User: Which surface of the target does this nanobody cover? The target is a major intrinsic protein from a viral metagenome, possibly a single domain.

Target: MDGQITLPMKLGVEFVGTIFFLSVIVSTGNWAAIGGALALCAFLGGGISGGHFNPAVTFMFYMKDTIPLTDAGLYVVAQLAGAAVALAAYQNLVVKRIANSR

Starting nanobody: EVQLLESGGGLVQAGDSLRLSCAASGRTKYKYTMGWFRQAPGKEREFVAAINWEGGIIYYADSVKGRFTISRDNAKNTVYLQMNSLKPEDTAIYYCAAAYDSSIFGYINEYNAQYWGQGTQVTVSS

Structure prediction before any mutation:
Amino acid sequence: MDGQITLPMKLGVEFVGTIFFLSVIVSTGNWAAIGGALALCAFLGGGISGGHFNPAVTFMFYMKDTIPLTDAGLYVVAQLAGAAVALAAYQNLVVKRIANSR
Amino acid sequence: EVQLLESGGGLVQAGDSLRLSCAASGRTKYKYTMGWFRQAPGKEREFVAAINWEGGIIYYADSVKGRFTISRDNAKNTVYLQMNSLKPEDTAIYYCAAAYDSSIFGYINEYNAQYWGQGTQVTVSS
Repeated sequence: MDGQITLPMKLGVEFVGTIFFLSVIVSTGNWAAIGGALALCAFLGGGISGGHFNPAVTFMFYMKDTIPLTDAGLYVVAQLAGAAVALAAYQNLVVKRIANSR
Repeated sequence: EVQLLESGGGLVQAGDSLRLSCAASGRTKYKYTMGWFRQAPGKEREFVAAINWEGGIIYYADSVKGRFTISRDNAKNTVYLQMNSLKPEDTAIYYCAAAYDSSIFGYINEYNAQYWGQGTQVTVSS
């Protein structure tokens, strides 16, 4: 009823979730942390966006005829944008801090 | 878009069975997860059962588990709810709902449902 989930909300979840998930990948390299990060994204955001967080997952659902091409394309864009943000954040917040502390 | 039409509701006595149907029409080229929800007078709408497109993932609310069975016939674009051993507390308006079957969990909730039917009344007298 109220609180209907819209496409921008789904894209926001895919974007933010992908930032978090990939930030854990690049900053920790730890299989338990990486798996836990994905599990948390799926738990918190899966009921909103479907919990893809990966262009390959989105492509699979497109091939299953369960998501329109336009939505799938926007999902992929949000996920790739999230990846770029995650890497940029890591480079500016972590790598620069290490360099400056020397 | 997609229209959902529930049927099969009515007045029955406790212990009786009733079968609800939900026919989908319109642009049905996409595969949907389908579900049933119900709303008793003065209460919030609650989840009853859901089934994914292939029928391999099925969820039931604890209050109906073992008594209700959800099934679907994709050739007819119809989902069914077989309600056995009905109780007075099952009295409610029953709503059919649909969402794209694009969730990794294959579930539907009140917030991700894209289409809703108008509802069908089920009344169980003692």

Model: It covers the target's N-terminal loop around Ile5, a glycine-rich helix end and loop from Gly46 to His52, and the stretch from Phe61 to Pro68. The binder's CDR3 makes most contacts, helped by CDR1. Numbering is sequential along each chain, not by an antibody scheme. All structures and binding effects here are computed predictions, not experimental measurements.

User: Do the binder mutations S103N, N109Q and A113Q reduce affinity?

Model: Yes, predicted affinity falls. These CDR3 residues originally just graze the target: Ser103 near Gly46, Gly50 and Phe61, Asn109 near Gly47, and Ala113 near Gln4. The variant has no reliable placement, which such faint contacts don't explain.

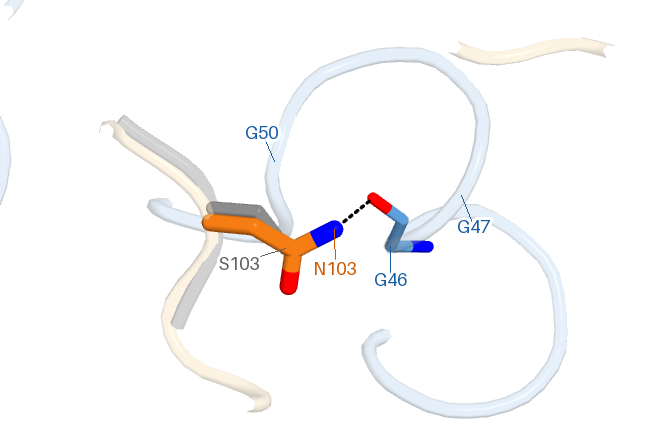
S103N beside target Gly46, Gly47 and Gly50, with the old side chain gray, the new orange and the target blue. These views use one predicted model apiece and draw its polar contacts as dashes; the text follows the consensus of the predictions, so the two can differ.

User: Could K31Q, E110F and Y111Q boost binding?

Model: No, they likely reduce it, and the pose becomes uncertain. In CDR1, Lys31 hydrogen-bonds to the backbones of target Lys64 and Asp65. Tyr111 rests against target Gly3 and Ile5, while Glu110 has no lasting contact. Losing the lysine or the aromatic ring could be responsible.

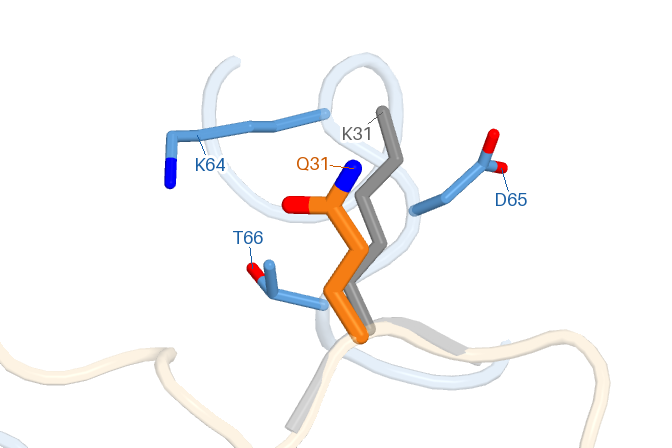
K31Q with target Lys64, Asp65 and Thr66.

User: What happens with A113N?

Model: Predicted binding is roughly unchanged. Asparagine brushes target Gln4, as alanine does. Binder Asn112 gains a hydrogen bond to target Lys10 while Tyr107 loses contact with Gly47, perhaps an even trade. The starting design remains the incumbent, the best so far.

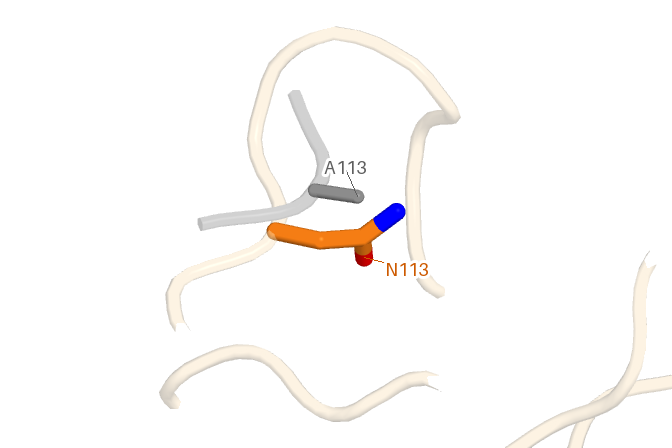
A113N, with no target residue close enough to draw.

User: Do S102N and S103N weaken binding?

Model: No, they raise predicted affinity, and both carry forward. Asn102 keeps serine's contacts with target His52, Phe61 and Thr66, reaches Ile67, and adds a hydrogen bond to Thr66's backbone. Asn103 bonds to Gly46's backbone and lies against Gly50, although binder Tyr30 loses Ile67. The longer amides plausibly reach exposed backbone that serine cannot, but their contributions can't be separated.

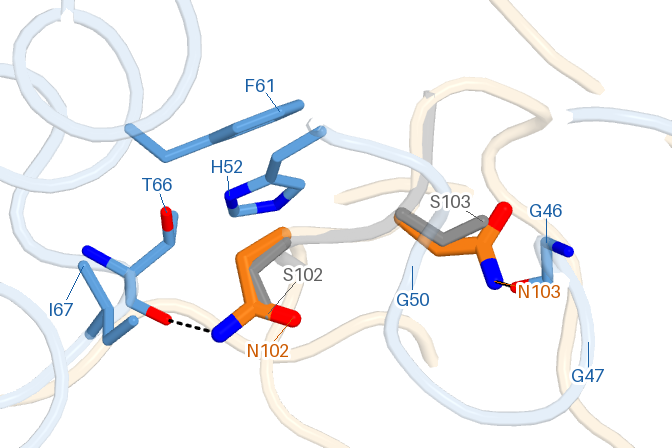
S102N and S103N with target Gly46, Gly50, His52, Phe61 and Thr66.

User: Could Y30R, N102G and Y107F strengthen it?

Model: No, predicted binding is far weaker, with no dependable pose. Arginine replaces a ring touching target Pro68, and glycine removes the amide that bonds to Thr66. Phenylalanine lacks the hydroxyl of Tyr107, which in the incumbent hydrogen-bonds to target Gly47's backbone. Any of these could matter.

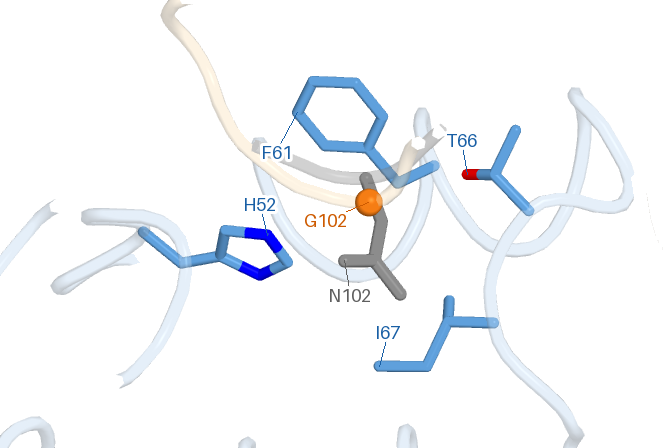
N102G with target His52, Phe61, Thr66 and Ile67.

User: What if we go with Y30L and N102L?

Model: Modelled binding gets much weaker, and the complex is unresolved. Leu30 offers no flat ring for target Pro68. Leu102 is about asparagine's size, but its side chain cannot hydrogen-bond, so it may leave Thr66's backbone without a partner.

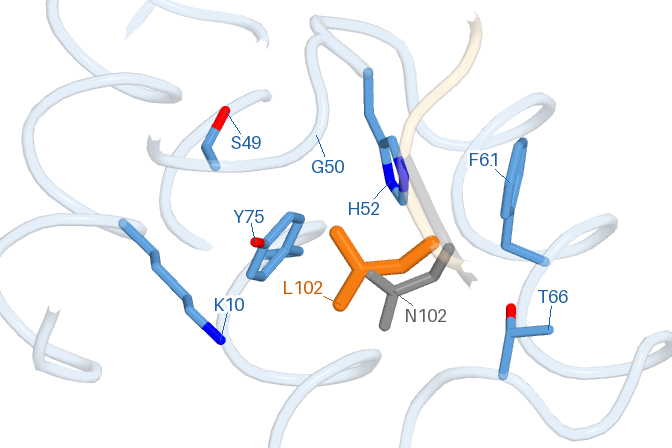
N102L with target His52, Phe61 and Thr66.

User: Does N102P alone lower affinity?

Model: Yes, predicted affinity drops sharply, and no convincing pose emerges. Proline removes the amide bonding to target Thr66. It also constrains the backbone, which here bonds to target His52, so both chemistry and loop shape probably suffer.

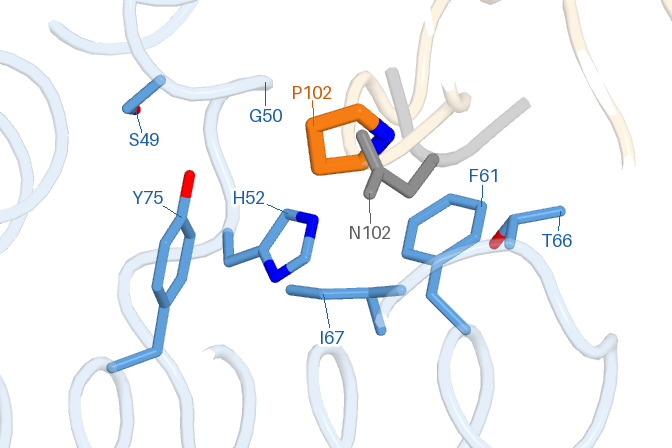
N102P with target His52, Phe61, Thr66 and Ile67.

User: Could Y30F, N103F and Y111G improve binding?

Model: No, they likely reduce it. Phe30 keeps target Pro68 and adds Ile67, but Phe103 trades the Gly46 hydrogen bond for contact with Gly47 and Gly50. Gly111 keeps the backbone bond to target Ile5 without tyrosine's packing, and binder Tyr107 lets go of Gly47. The losses apparently outweigh the added ring contacts.

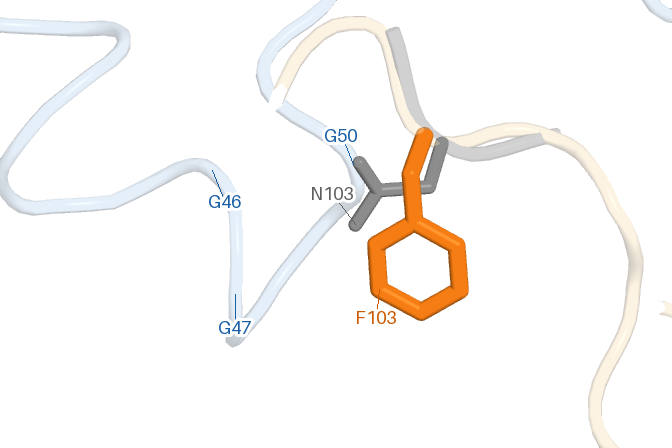
N103F with target Gly46, Gly47 and Gly50.

User: What do Y100T and N102L do?

Model: Predicted binding falls steeply, leaving the placement in doubt. Tyr100 spans target Thr66 and Pro68, a reach threonine probably lacks, and Leu102 again removes the amide. Both mutations alter contacts with Thr66, so neither takes the blame alone.

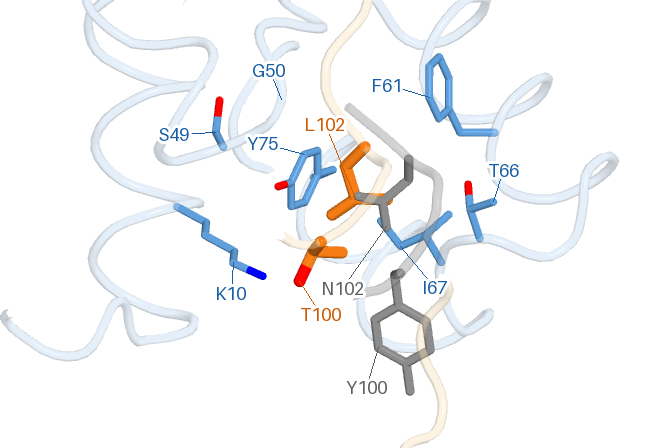
N102L and Y100T with target Phe61, Thr66 and Ile67.

User: Do Y30W, D101L and Y107F cost affinity?

Model: Yes, the predicted loss is large, without a trustworthy pose. Tryptophan adds bulk beside target Pro68, and Phe107 again drops the hydroxyl. Asp101 touches target Thr66 and bonds to it through its own backbone. Leucine could keep that bond in principle, but may alter the loop's shape.

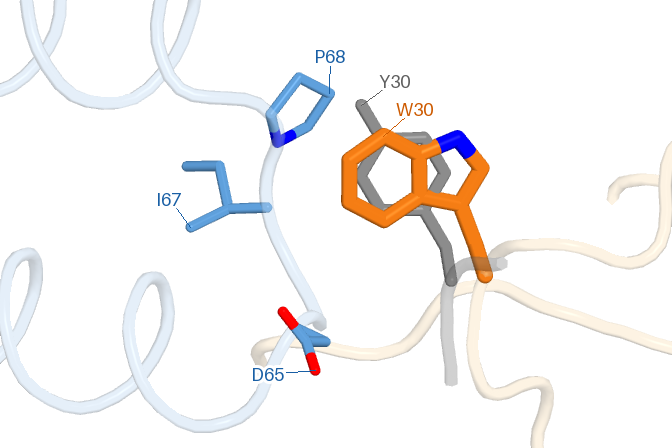
Y30W with target Asp65, Ile67 and Pro68.

User: Could K31R, G56T and N112T tighten binding?

Model: Yes, they likely do, and all three join the incumbent. Arg31 keeps the backbone bond to target Asp65 and now also leans against that acidic residue. Thr112 settles against target Ile5, which asparagine only skims, and binder Asn109 gains a bond to Gly47's backbone. In CDR2, neither Gly56 nor Thr56 makes lasting contact. Closer packing may explain the gain, though no mutation is isolated.

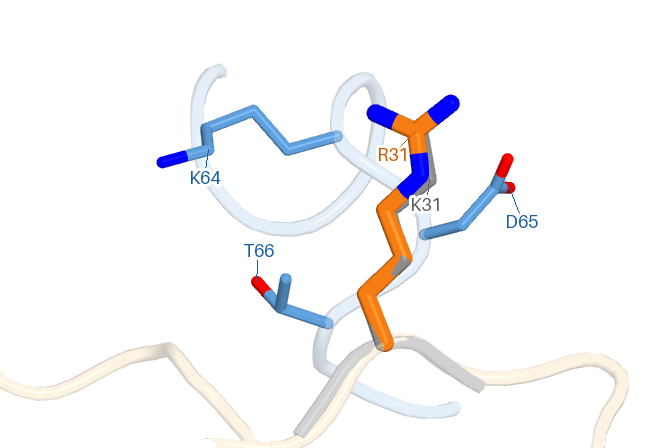
K31R with target Lys64, Asp65 and Thr66.

User: What happens with D101M, N103L and N109S?

Model: Computed binding is far weaker, with no settled pose. Methionine replaces the aspartate against target Thr66, leucine cannot make Asn103's bond to Gly46, and serine may be too short for Asn109's bond to Gly47. Glycines leave their backbone exposed, which plausibly suits polar partners with enough reach.

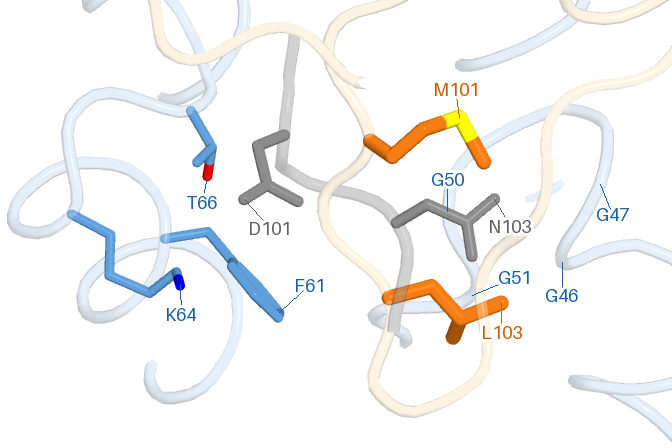
N103L and D101M with target Gly46, Gly50 and Thr66.

User: Does Y107H reduce affinity?

Model: No, predicted affinity rises, making this the incumbent. Tyr107 by now has no steady target contact, and neither does histidine. Binder Thr112 gains contact with target Lys10, so the smaller ring may let CDR3 settle differently, but direct contacts don't explain the gain.

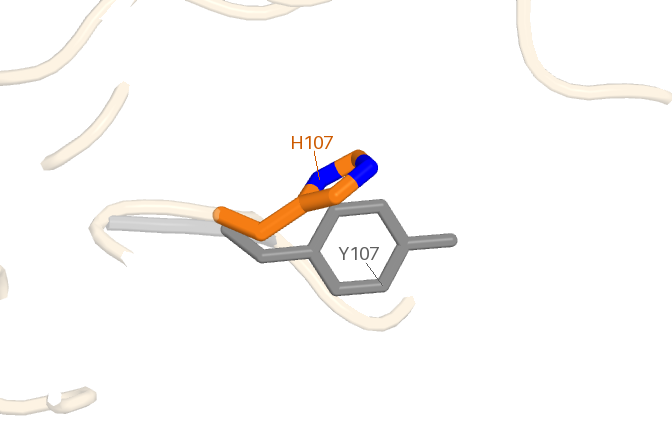
Y107H, with no target residue near enough to show.

User: Could R31N and Y111V enhance binding?

Model: No, it likely weakens. Asn31 keeps the backbone bond to target Asp65 and adds one to Lys64, but loses arginine's packing. Val111 holds target Ile5 yet misses Asp2 and Gly3, which tyrosine covers, and binder Thr112 loses Lys10. The shorter side chains seem to cover too little surface.

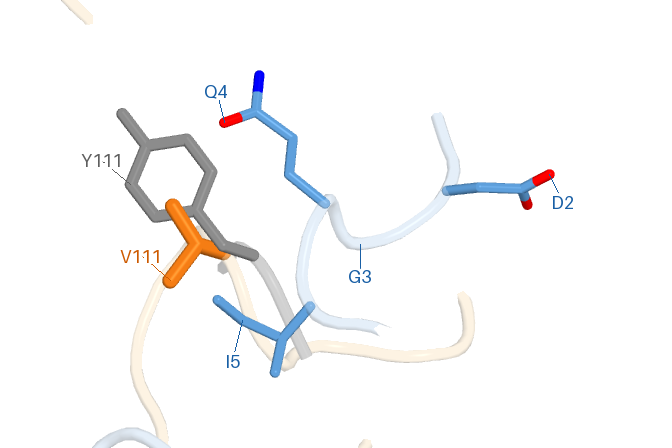
Y111V with target Asp2, Gly3, Gln4 and Ile5.

User: What about D101T, N102S and I104L?

Model: Predicted binding gets much weaker, and the docking is uncertain. Two mutations change contacts with target Thr66. Ile104 bonds backbone to backbone with target Gly50 and fits against Gly51 and Phe61, where leucine's different branching may fit poorly. The starting design holds a pose with Ser102, so that reversion may not be the whole cause.

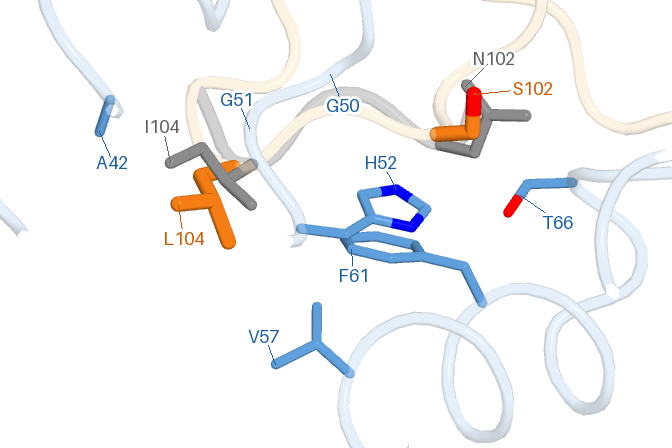
I104L and N102S with target Gly50, Gly51, Phe61 and Thr66.

User: Do K29E, N102S and I104Y lower affinity?

Model: Yes, greatly in the prediction, again with no credible pose. Lys29 sits at the edge of target Asp65, where glutamate could be repelled. Ser102 gives up the amide, and tyrosine may crowd isoleucine's space beside target Gly51 and Phe61.

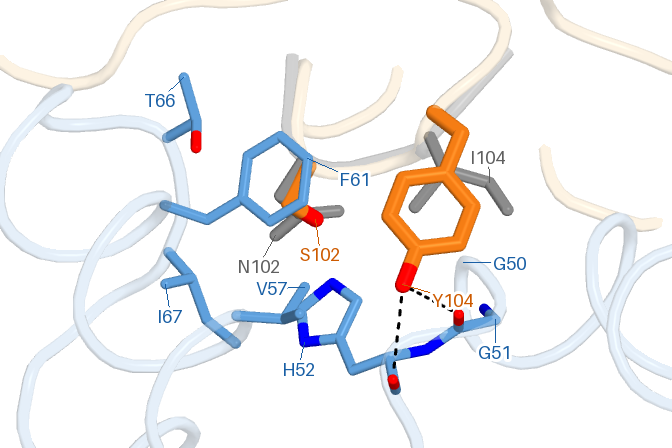
I104Y and N102S with target Gly50, Gly51, Phe61 and Thr66.

User: Could N102H, Y111T and T112N boost binding?

Model: No, they likely reduce it. His102 adds a bond to target His52 and reaches Ile67 and Tyr75, but loses the bond to Thr66's backbone. Thr111 keeps target Ile5 while losing Asp2 and Gly3. Asn112 swaps contact with Ile5 and Lys10 for a bond to Gly47, which binder Asn109 loses. The new contacts apparently don't compensate.

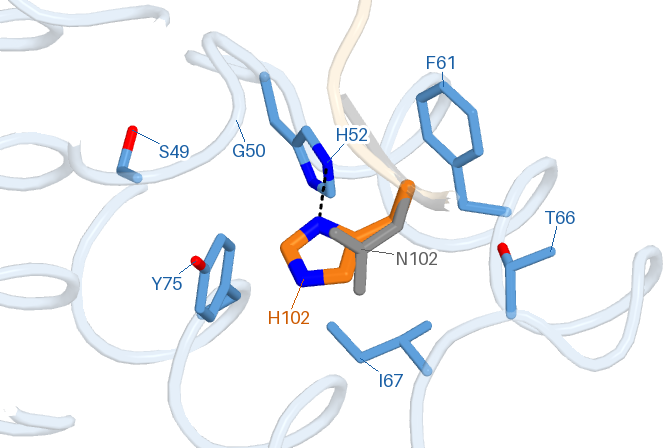
N102H with target His52, Phe61, Thr66, Ile67 and Tyr75.

User: Which design comes out best, and what does this target want?

Model: The best carries K31R, G56T, S102N, S103N, Y107H and N112T. It is predicted to bind far better than the start, with moderate confidence in its interface.

Final nanobody: EVQLLESGGGLVQAGDSLRLSCAASGRTKYRYTMGWFRQAPGKEREFVAAINWEGTIIYYADSVKGRFTISRDNAKNTVYLQMNSLKPEDTAIYYCAAAYDNNIFGHINEYTAQYWGQGTQVTVSS

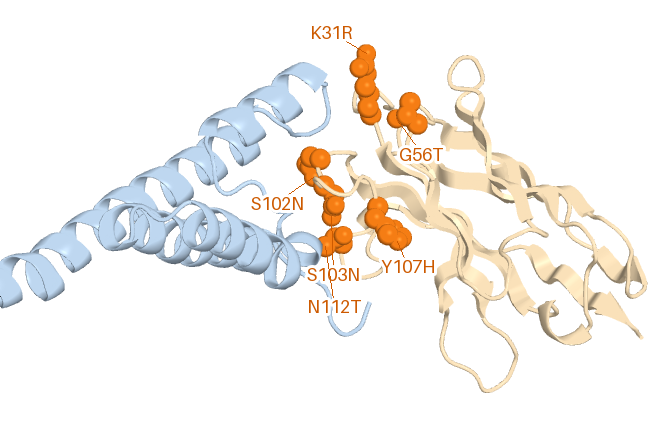
The final complex, with the target pale blue, the binder pale orange and the changed side chains as orange spheres.

The predictions favor a CDR3 that hydrogen-bonds to exposed target backbone, with Asn102 reaching Thr66, Asn103 reaching Gly46 and Asn109 reaching Gly47. Around these, the binder's Tyr30 and Tyr100 cover target Pro68, Asp101 meets Thr66, Ile104 fits against Phe61, and Phe105 rests on Ala42 and Gly46. The large ring of Tyr111 and the compact Thr112 hold the target's N-terminal region. At the rim, binder Arg31 meets Asp65 and Glu54 forms a salt bridge with Lys64, while histidine beats tyrosine at 107 without steady contact.

The predictions argue against proline at 102, nonpolar replacements at 102 or 103, smaller side chains at 111, and changes to Asp101 or Ile104. Only the proline warning rests on a lone mutation; the others are inferred from combinations.